Scientist: What is the target, and where does the antibody sit?

Colleague: It is bacterial holo-[acyl-carrier-protein] synthase. The Fv sits on a largely helical surface where lysines and arginines surround hydrophobic side chains. All structures and binding effects here are computed rather than measured, so they may be mistaken.

Scientist: The target sequence is: MIFGIGVDIVKISRIKNMKSCDKFAKKILSDKELSNFNELDENSKISYLSKQFAAKEAFSKAFGTGISGDVRLKEIRILRNENGKPYMHAGKVLKKHMDNLGIREAHVSLSDEDNYVIAYALLER

The starting Fv, numbered sequentially along each chain, is: VH: EVQLVESGGGLVQPGGSLKLSCAASGFTFSDYSMNWVRQAPGKGLEWVARINSKSKNYDTYYADSVKDRFTISRDDSKNTAYLQMNNLKTEDTAVYYCARDYDTDSYNLAYWGQGTLVTVSS VL: QTVVTQEPSLTVSPGGTVTLTCGSSTGAIDFFNDVNWVQQKPGQAPRGLIGSDYSRFSGTPARFSGSLLGGKAALTLSGVQPEDEAEYYCLLELSEGAVFGGGTKLTVL

Co-folded model of the target and the binder:
């Protein structure tokens, strides 16, 4: 049963033209994600950060509340498996919140083209 | 413990000059940007000036209301920030606070001094 | 000229919940904007409360939380205490400087 869906579109140039993308990364990324980010070259950093932000925003919309209380961007962790497929790994606080809502599965898909990233998030009971 | 102590306030005539100091302790001063914020009597807070940390080349920024009249500076060997105020006007009358960001190089003004009063009056 | 707007005053009963907002004349506030919150109690120097990542600074009570609400930055106090009576400022970072809101005077009665 679908609990919620969310979609977000990110203009990559908004992140590219930032005064400091490192500062923005520290704002939105978990420690694991930030470690991965810091190992990337500059073009890859902008692409990665755009995808992470889009996916995190899509999930916040799928929860139906945006950023509030137990739904924080650092708690919505977007990781990649061995094949490069993105998945969401909830932080401790968010996992407890998901358990209370009966949410059992989370799905994410990303697409990007030139100056845009789109992310789709789905939460299942 | 982070501490910031402002000094150098006082009474000055319009057109006069005054130099404020902010003595810092309890942290590595050169790692942090420093800000001056003022509060006119009975009014809200107004950001005045910022000087970046050593790693950001000590870049300076000013509110339009004080640009070309005020100069922010720092001496990392003395753990002190300064605000040189020239051509003072009655509307510059305020309590002047120094503030340090929570992180390096942000405007997250977590730590504040107790302030020093500047009165510009004939 | 960026103007940052806050409610001039709000009143809340002890134990109640209140939300303060911070809006920008240049458009809706989102995660690409950096807003932090400052408290000033009567007769005292200001202190920081909430950073631009919505985390509490050291020493900020857990009853304070930061968020985005309807294109504005928001500060929510849950379980308000009498000592929370103060003026609350948001600070919006700009490309070459920052702007305070006009402040919200919170009365607890």
């Amino acid at each position: 049963m679908i609990f919620g869906i969310g979609v977000d579109i990110v203009k990559i140039s908004r992140i590219k033209n930032m005064k400091s993308c490192d500062k923005f990364a520290k704002k939105i990324l978990s420690d694991k994600e930030l470690s991965n980010f810091n190992e990337l070259d500059e073009n890859s950093k902008i692409s990665y950060l755009s995808k992470q932000f889009a996916a995190k925003e899509a999930f916040s919309k799928a929860f139906g509340t945006g950023i509030s209380g137990d739904v924080r961007l650092k708690e919505i962790r977007i990781l990649r498996n061995e094949n490069g497929k993105p998945y969401m790994h909830a932080g401790k606080v968010l996992k407890k919140h998901m358990d209370n809502l009966g949410i059992r599965e989370a799905h994410v898909s990303l697409s990007d083209e030139d100056n845009y990233v789109i992310a789709y998030a789905l939460l299942e009971r | 413990e982070v501490q910031l102590v402002e000094s150098g306030g006082g009474l000055v005539q319009p057109g006069g000059s005054l130099k404020l100091s902010c003595a810092a302790s309890g942290f590595t001063f050169s790692d942090y940007s420093m800000n001056w914020v003022r509060q006119a009597p009975g009014k809200g807070l107004e950001w005045v000036a910022r000087i970046n940390s050593k790693s950001k080349n000590y870049d300076t920024y000013y509110a339009d209301s004080v640009k070309d009249r005020f100069t922010i500076s720092r001496d990392d060997s003395k753990n002190t920030a300064y605000l040189q105020m020239n051509n003072l006007k009655t509307e510059d009358t305020a309590v002047y606070y120094c503030a340090r960001d929570y992180d390096t190089d942000s405007y997250n003004l977590a730590y504040w001094g107790q302030g020093t009063l500047v009165t510009v009056s004939s | 000229q960026t103007v940052v707007t806050q409610e001039p005053s709000l009143t809340v009963s002890p134990g109640g919940t209140v939300t303060l907002t911070c809006g920008s004349s240049t458009g809706a506030i989102d995660f690409f904007n950096d807003v932090n919150w400052v408290q000033q109690k009567p007769g005292q120097a200001p202190r920081g409360l909430i950073g631009s990542d919505y985390s509490r600074f050291s020493g900020t009570p857990a009853r304070f939380s930061g968020s985005l609400l309807g294109g504005k930055a928001a500060l929510t106090l849950s379980g308000v205490q009498p000592e929370d009576e103060a003026e609350y400022y948001c600070l919006l970072e700009l490309s070459e400087g920052a702007v305070f809101g006009g402040g919200t005077k919170l009365t607890v009665l």

What does VL F31I do?

Colleague: It is predicted to be advantageous and becomes the baseline. In CDR-L1, VL Phe31 makes a backbone hydrogen bond to target Lys27 and packs against target Lys27, Phe53, Ile67 and Leu73. Isoleucine keeps everything except the Ile67 contact, so the smaller, branched side chain may simply fit more comfortably.

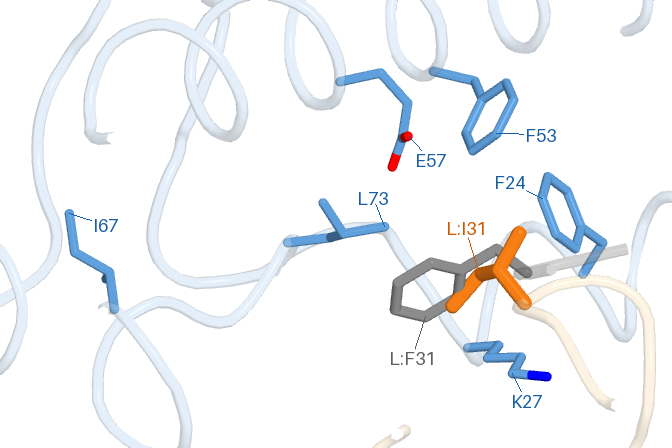
VL F31I is shown with the old side chain gray, the new one orange, and target residues including Lys27, Phe53 and Leu73 blue. Only one of the repeated predictions is pictured each time, with dashes for its possible hydrogen bonds; the description keeps to bonds found in a majority of the models.

Scientist: What about VL I31L/N33G?

Colleague: That design is predicted to be severely damaging. VL Ile31 and Asn33 both make backbone hydrogen bonds to target Lys27, whereas the variant has no reliable placement on the target. Leucine changes the branching and glycine may loosen the loop, but their effects cannot be separated.

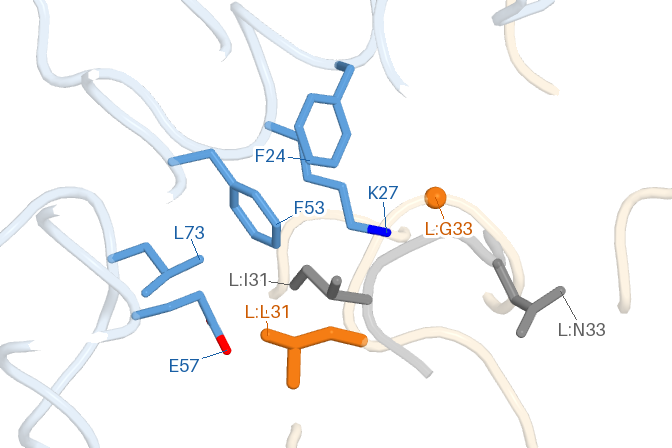
VL I31L/N33G is overlaid on the baseline pose near target Lys27, Phe53 and Leu73.

Scientist: And VL F32I?

Colleague: It is predicted to bind far more weakly. VL Phe32, also in CDR-L1, lies against target Arg14, Met18, Phe24 and Phe53, and with isoleucine no convincing complex emerges. Hydrophobicity alone seems insufficient; a broad, flat ring probably spans these residues better.

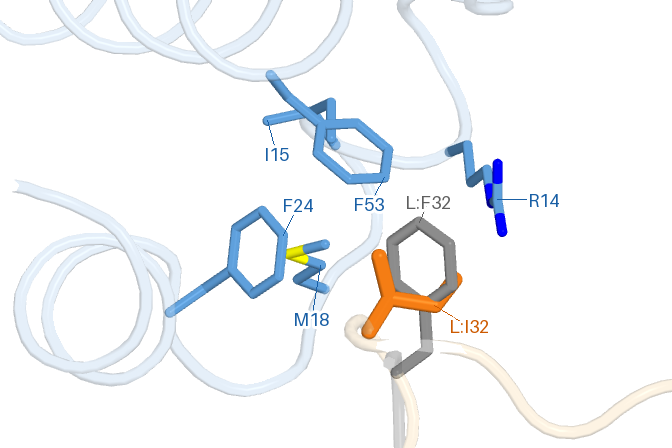
VL F32I appears with target Arg14, Met18, Phe24 and Phe53.

Scientist: How does VL I31V/F32G fare?

Colleague: It is predicted to destabilize the complex greatly. Both baseline side chains touch target Phe53; valine shortens one and glycine removes the other, and the binding arrangement becomes uncertain. Given F32I, losing the ring could be enough, though valine may contribute.

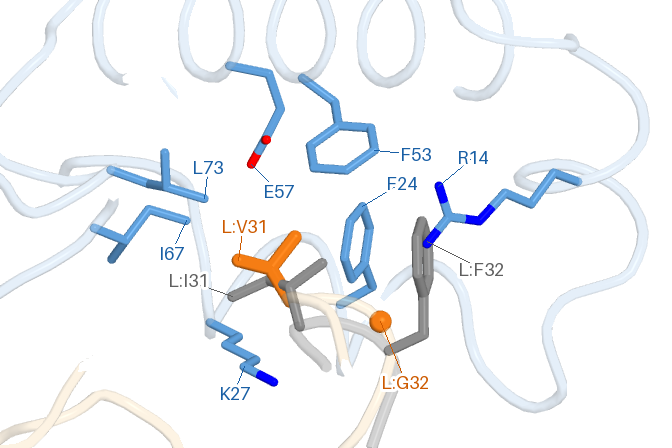
VL I31V/F32G is drawn beside target Phe24, Lys27, Phe53 and Leu73.

Scientist: In CDR-L3, what happens with VL E93M/S95T?

Colleague: Much weaker binding is predicted. VL Glu93 forms a salt bridge with target Lys23, while VL Ser95 only grazes target Lys19. The variant cannot be placed reliably. Neutral methionine cannot keep that salt bridge, a plausible cause, although threonine arrives with it.

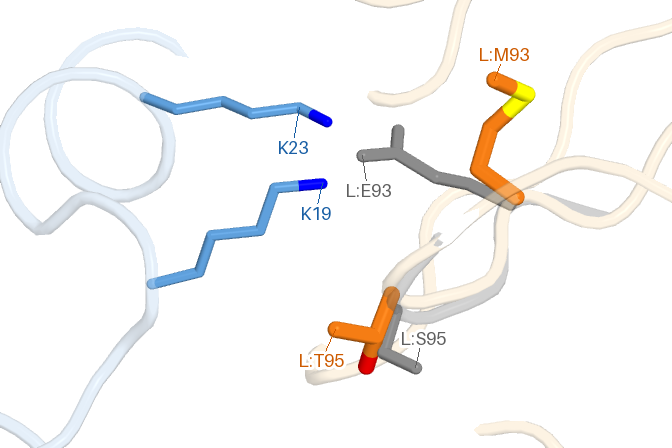
VL E93M/S95T is overlaid on the baseline pose beside target Lys19 and Lys23.

Scientist: What about VH S33G/Y102W together with VL D34Y/Y54F?

Colleague: This design is predicted to bind more tightly, and all four substitutions enter the baseline. In CDR-L1, VL Asp34 forms salt bridges with target Lys23 and Lys27. Tyrosine instead packs against those lysines, whose long hydrocarbon stems can suit a ring, and hydrogen-bonds to the backbone of target Phe24.

In CDR-L2, VL Tyr54 only brushes target Lys27 and Arg72, whereas phenylalanine rests against target Ile67 and Arg72. VL Asp53 also gains contact with target Lys74. Neither VH position touches the target consistently, before or after. The VL changes offer the likelier explanation, but no single substitution can take the credit.

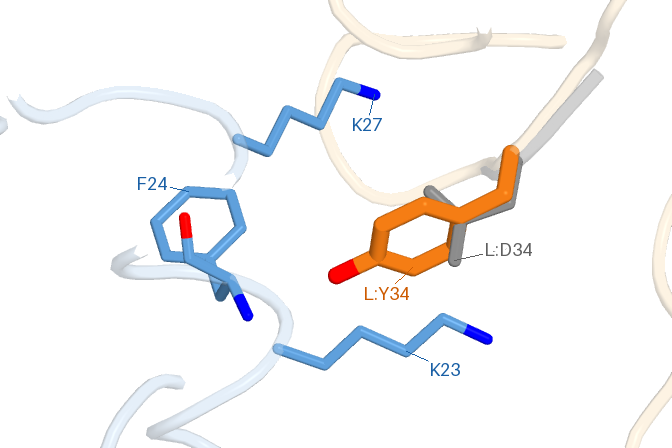
VL D34Y is shown with target Lys23, Phe24 and Lys27.

Scientist: And VL F32Y/Y34Q/F54D/E93Q?

Colleague: The combination is predicted to be highly damaging. It adds a hydroxyl to the ring beside target Met18 and Phe53, removes the packing rings at VL 34 and 54, and neutralizes the partner of target Lys23. Any of these could matter, and there is no dependable structure to distinguish them.

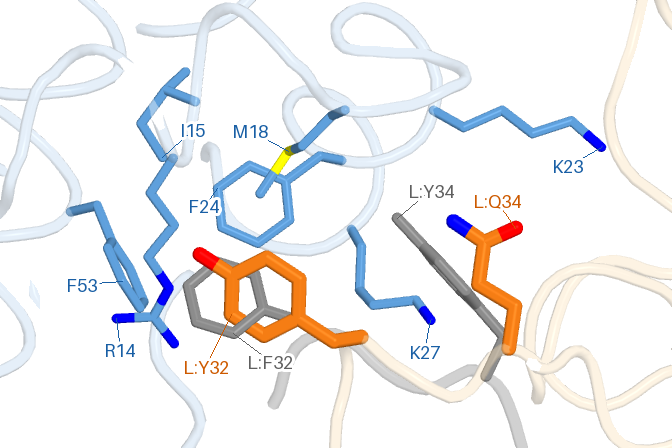
VL F32Y/Y34Q appears among target Met18, Lys23, Phe24, Lys27 and Phe53.

Scientist: What does VH D101S do in CDR-H3?

Colleague: It is predicted to bind more weakly. Neither aspartate nor serine makes lasting contact with the target, so contacts do not explain this. An effect on loop shape is possible.

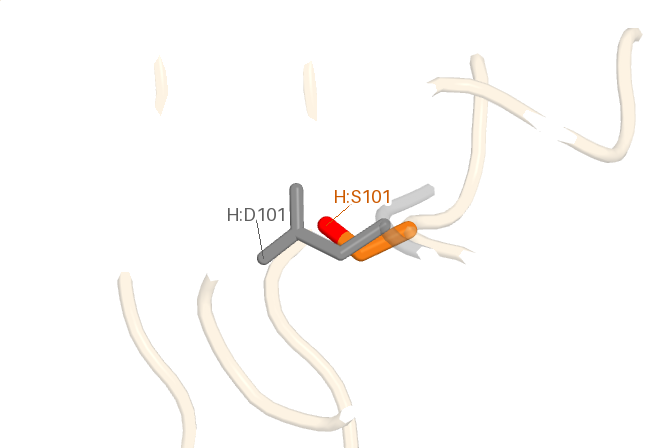
VH D101S is shown with no target residue close enough to draw.

Scientist: And VH Y107W, in the same loop?

Colleague: It is predicted to be tolerated, with essentially no change, so the baseline stays. Tyrosine has no persistent contact, and tryptophan just reaches target Lys23. VH Ser106 gains a backbone hydrogen bond to that lysine, while VL Ile31 picks up target Phe24 and VL Phe54 picks up target Lys27. However, VL Asp53 loses its packing with target Lys74, and VL Phe54 leaves target Ile67. Gains and losses may cancel.

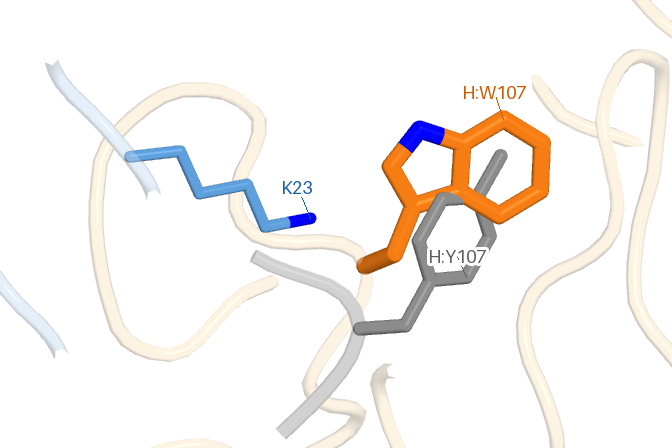
VH Y107W is drawn beside target Lys23.

Scientist: How about VL D53Y/F54Y?

Colleague: The pair is predicted to destabilize the complex severely. VL Asp53 packs against target Lys27 and Lys74 and forms a salt bridge with the latter. Tyrosine there removes the charge and adds bulk, while VL 54 regains a hydroxyl near target Ile67 and Arg72. Either could contribute; the variant's own contacts are unresolved.

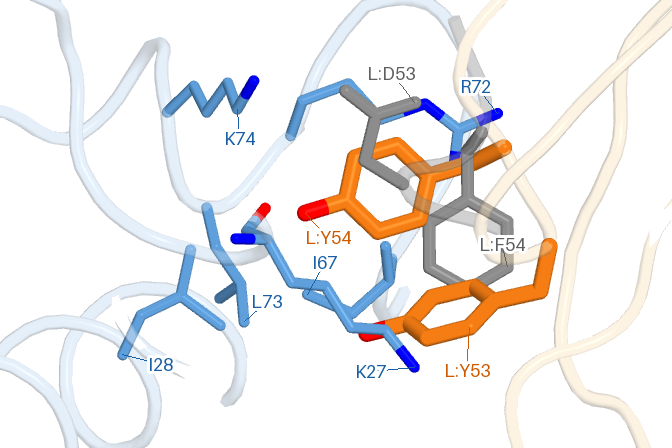
VL D53Y/F54Y is overlaid on the baseline pose near target Lys27, Ile67, Arg72 and Lys74.

Scientist: What follows from VL Y34V/F54M/E93R/S95G?

Colleague: That design is predicted to bind far more weakly, with no trustworthy bound arrangement. Two packing rings disappear, and arginine puts a positive charge where glutamate pairs with target Lys23. Glycine may also loosen the backbone that hydrogen-bonds to target Lys19. Repulsion and lost packing are plausible, but neither is isolated.

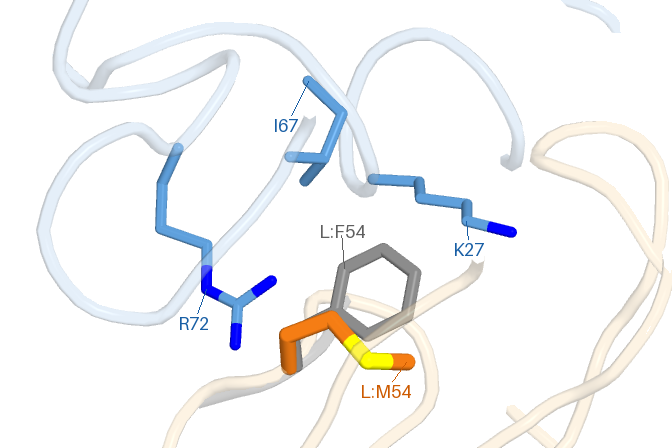
VL F54M is overlaid on the baseline pose with target Lys27, Ile67 and Arg72.

Scientist: What about VL I31Y?

Colleague: It is predicted to be damaging. Tyrosine keeps the backbone hydrogen bond to target Lys27 and the packing with target Phe53 and Leu73, and adds packing with target Lys27, Ile28 and Ile67. Meanwhile, VL Asp53 stops packing against target Lys74. Both phenylalanine and tyrosine trail isoleucine here, suggesting that a ring touches more residues at some cost to the overall fit.

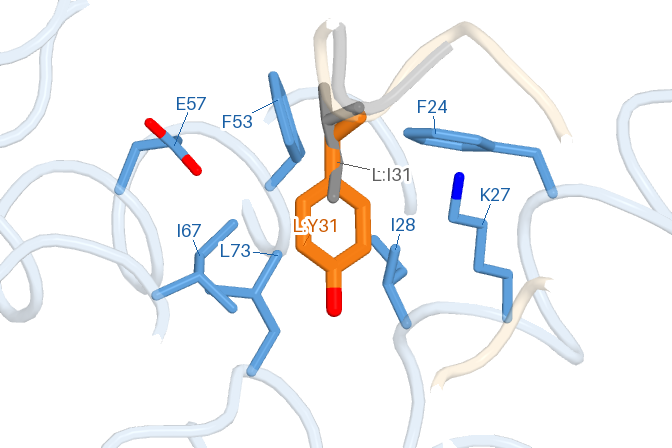
VL I31Y appears with target Lys27, Ile28, Phe53, Ile67 and Leu73.

Scientist: And VL S52R?

Colleague: A large loss of binding is predicted. VL Ser52, in CDR-L2, lightly touches target Lys27, and the arginine variant has no well-defined placement. A long, positive side chain may crowd the interface or repel the nearby lysines.

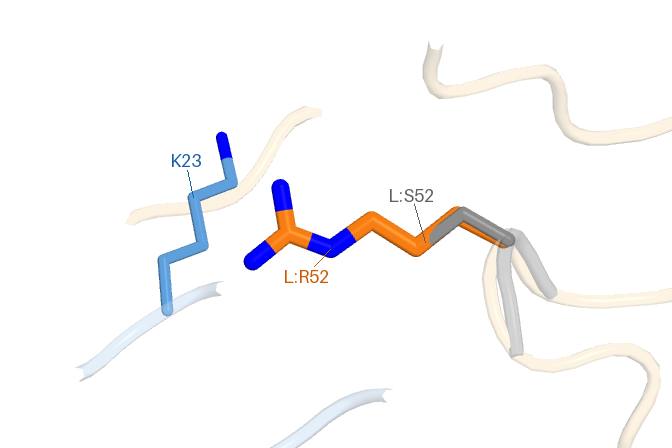
VL S52R is overlaid on the baseline pose near target Lys23.

Scientist: How does VL S55G/S95D fare?

Colleague: It is predicted to stabilize the complex and becomes the baseline. VL Ser55, in CDR-L2, has no regular target contact, while glycine skims target Arg72. VL Asp95 keeps serine's backbone hydrogen bond to target Lys19. These contacts explain little. Glycine may ease the loop's conformation, and aspartate may suit the positive surface, though it forms no new salt bridge.

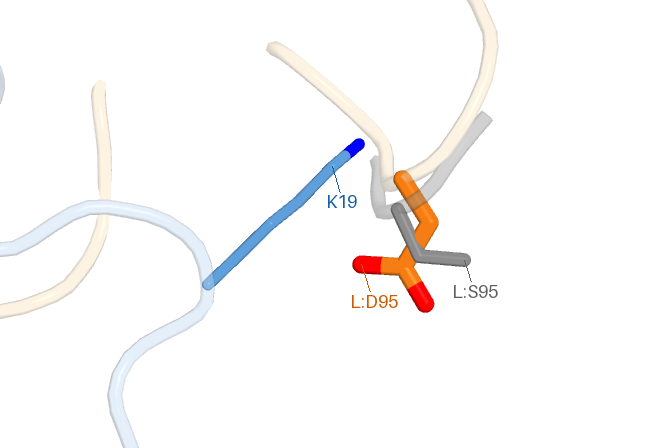
VL S95D is shown beside target Lys19.

Scientist: Which design is best overall?

Colleague: That one, carrying VH S33G/Y102W and VL F31I/D34Y/Y54F/S55G/S95D. It is predicted to bind far more tightly than the starting Fv, with moderate confidence in the modelled interface.

Its sequence is: VH: EVQLVESGGGLVQPGGSLKLSCAASGFTFSDYGMNWVRQAPGKGLEWVARINSKSKNYDTYYADSVKDRFTISRDDSKNTAYLQMNNLKTEDTAVYYCARDWDTDSYNLAYWGQGTLVTVSS VL: QTVVTQEPSLTVSPGGTVTLTCGSSTGAIDIFNYVNWVQQKPGQAPRGLIGSDFGRFSGTPARFSGSLLGGKAALTLSGVQPEDEAEYYCLLELDEGAVFGGGTKLTVL

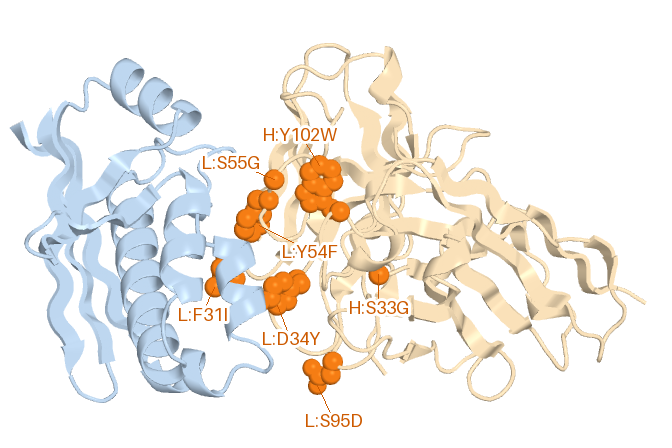
The whole final complex shows the target pale blue, the binder pale orange, and side chains that differ from the start as orange spheres.

Scientist: So what does this target want from a binder?

Colleague: The predictions favor an interface carried mainly by VL, with a hydrophobic center and acidic partners around it. In CDR-L1, that means compact isoleucine at 31 and phenylalanine at 32, both against target Phe53, with VL Asn33 keeping its backbone hydrogen bond to target Lys27. The favored design also lays VL Tyr34 against target Lys23 and Lys27 and VL Phe54 against target Arg72, and pairs VL Asp53 with target Lys74 and VL Glu93 with target Lys23. Of these preferences, only those at VL 31 and 32 rest on single substitutions.

The predictions argue against an aromatic ring at VL 31, losing the ring at VL 32, placing arginine near the target's lysines, and stripping out the acids at VL 53 and 93. They also favor keeping VH Asp101, even though it has no consistent contact with the target.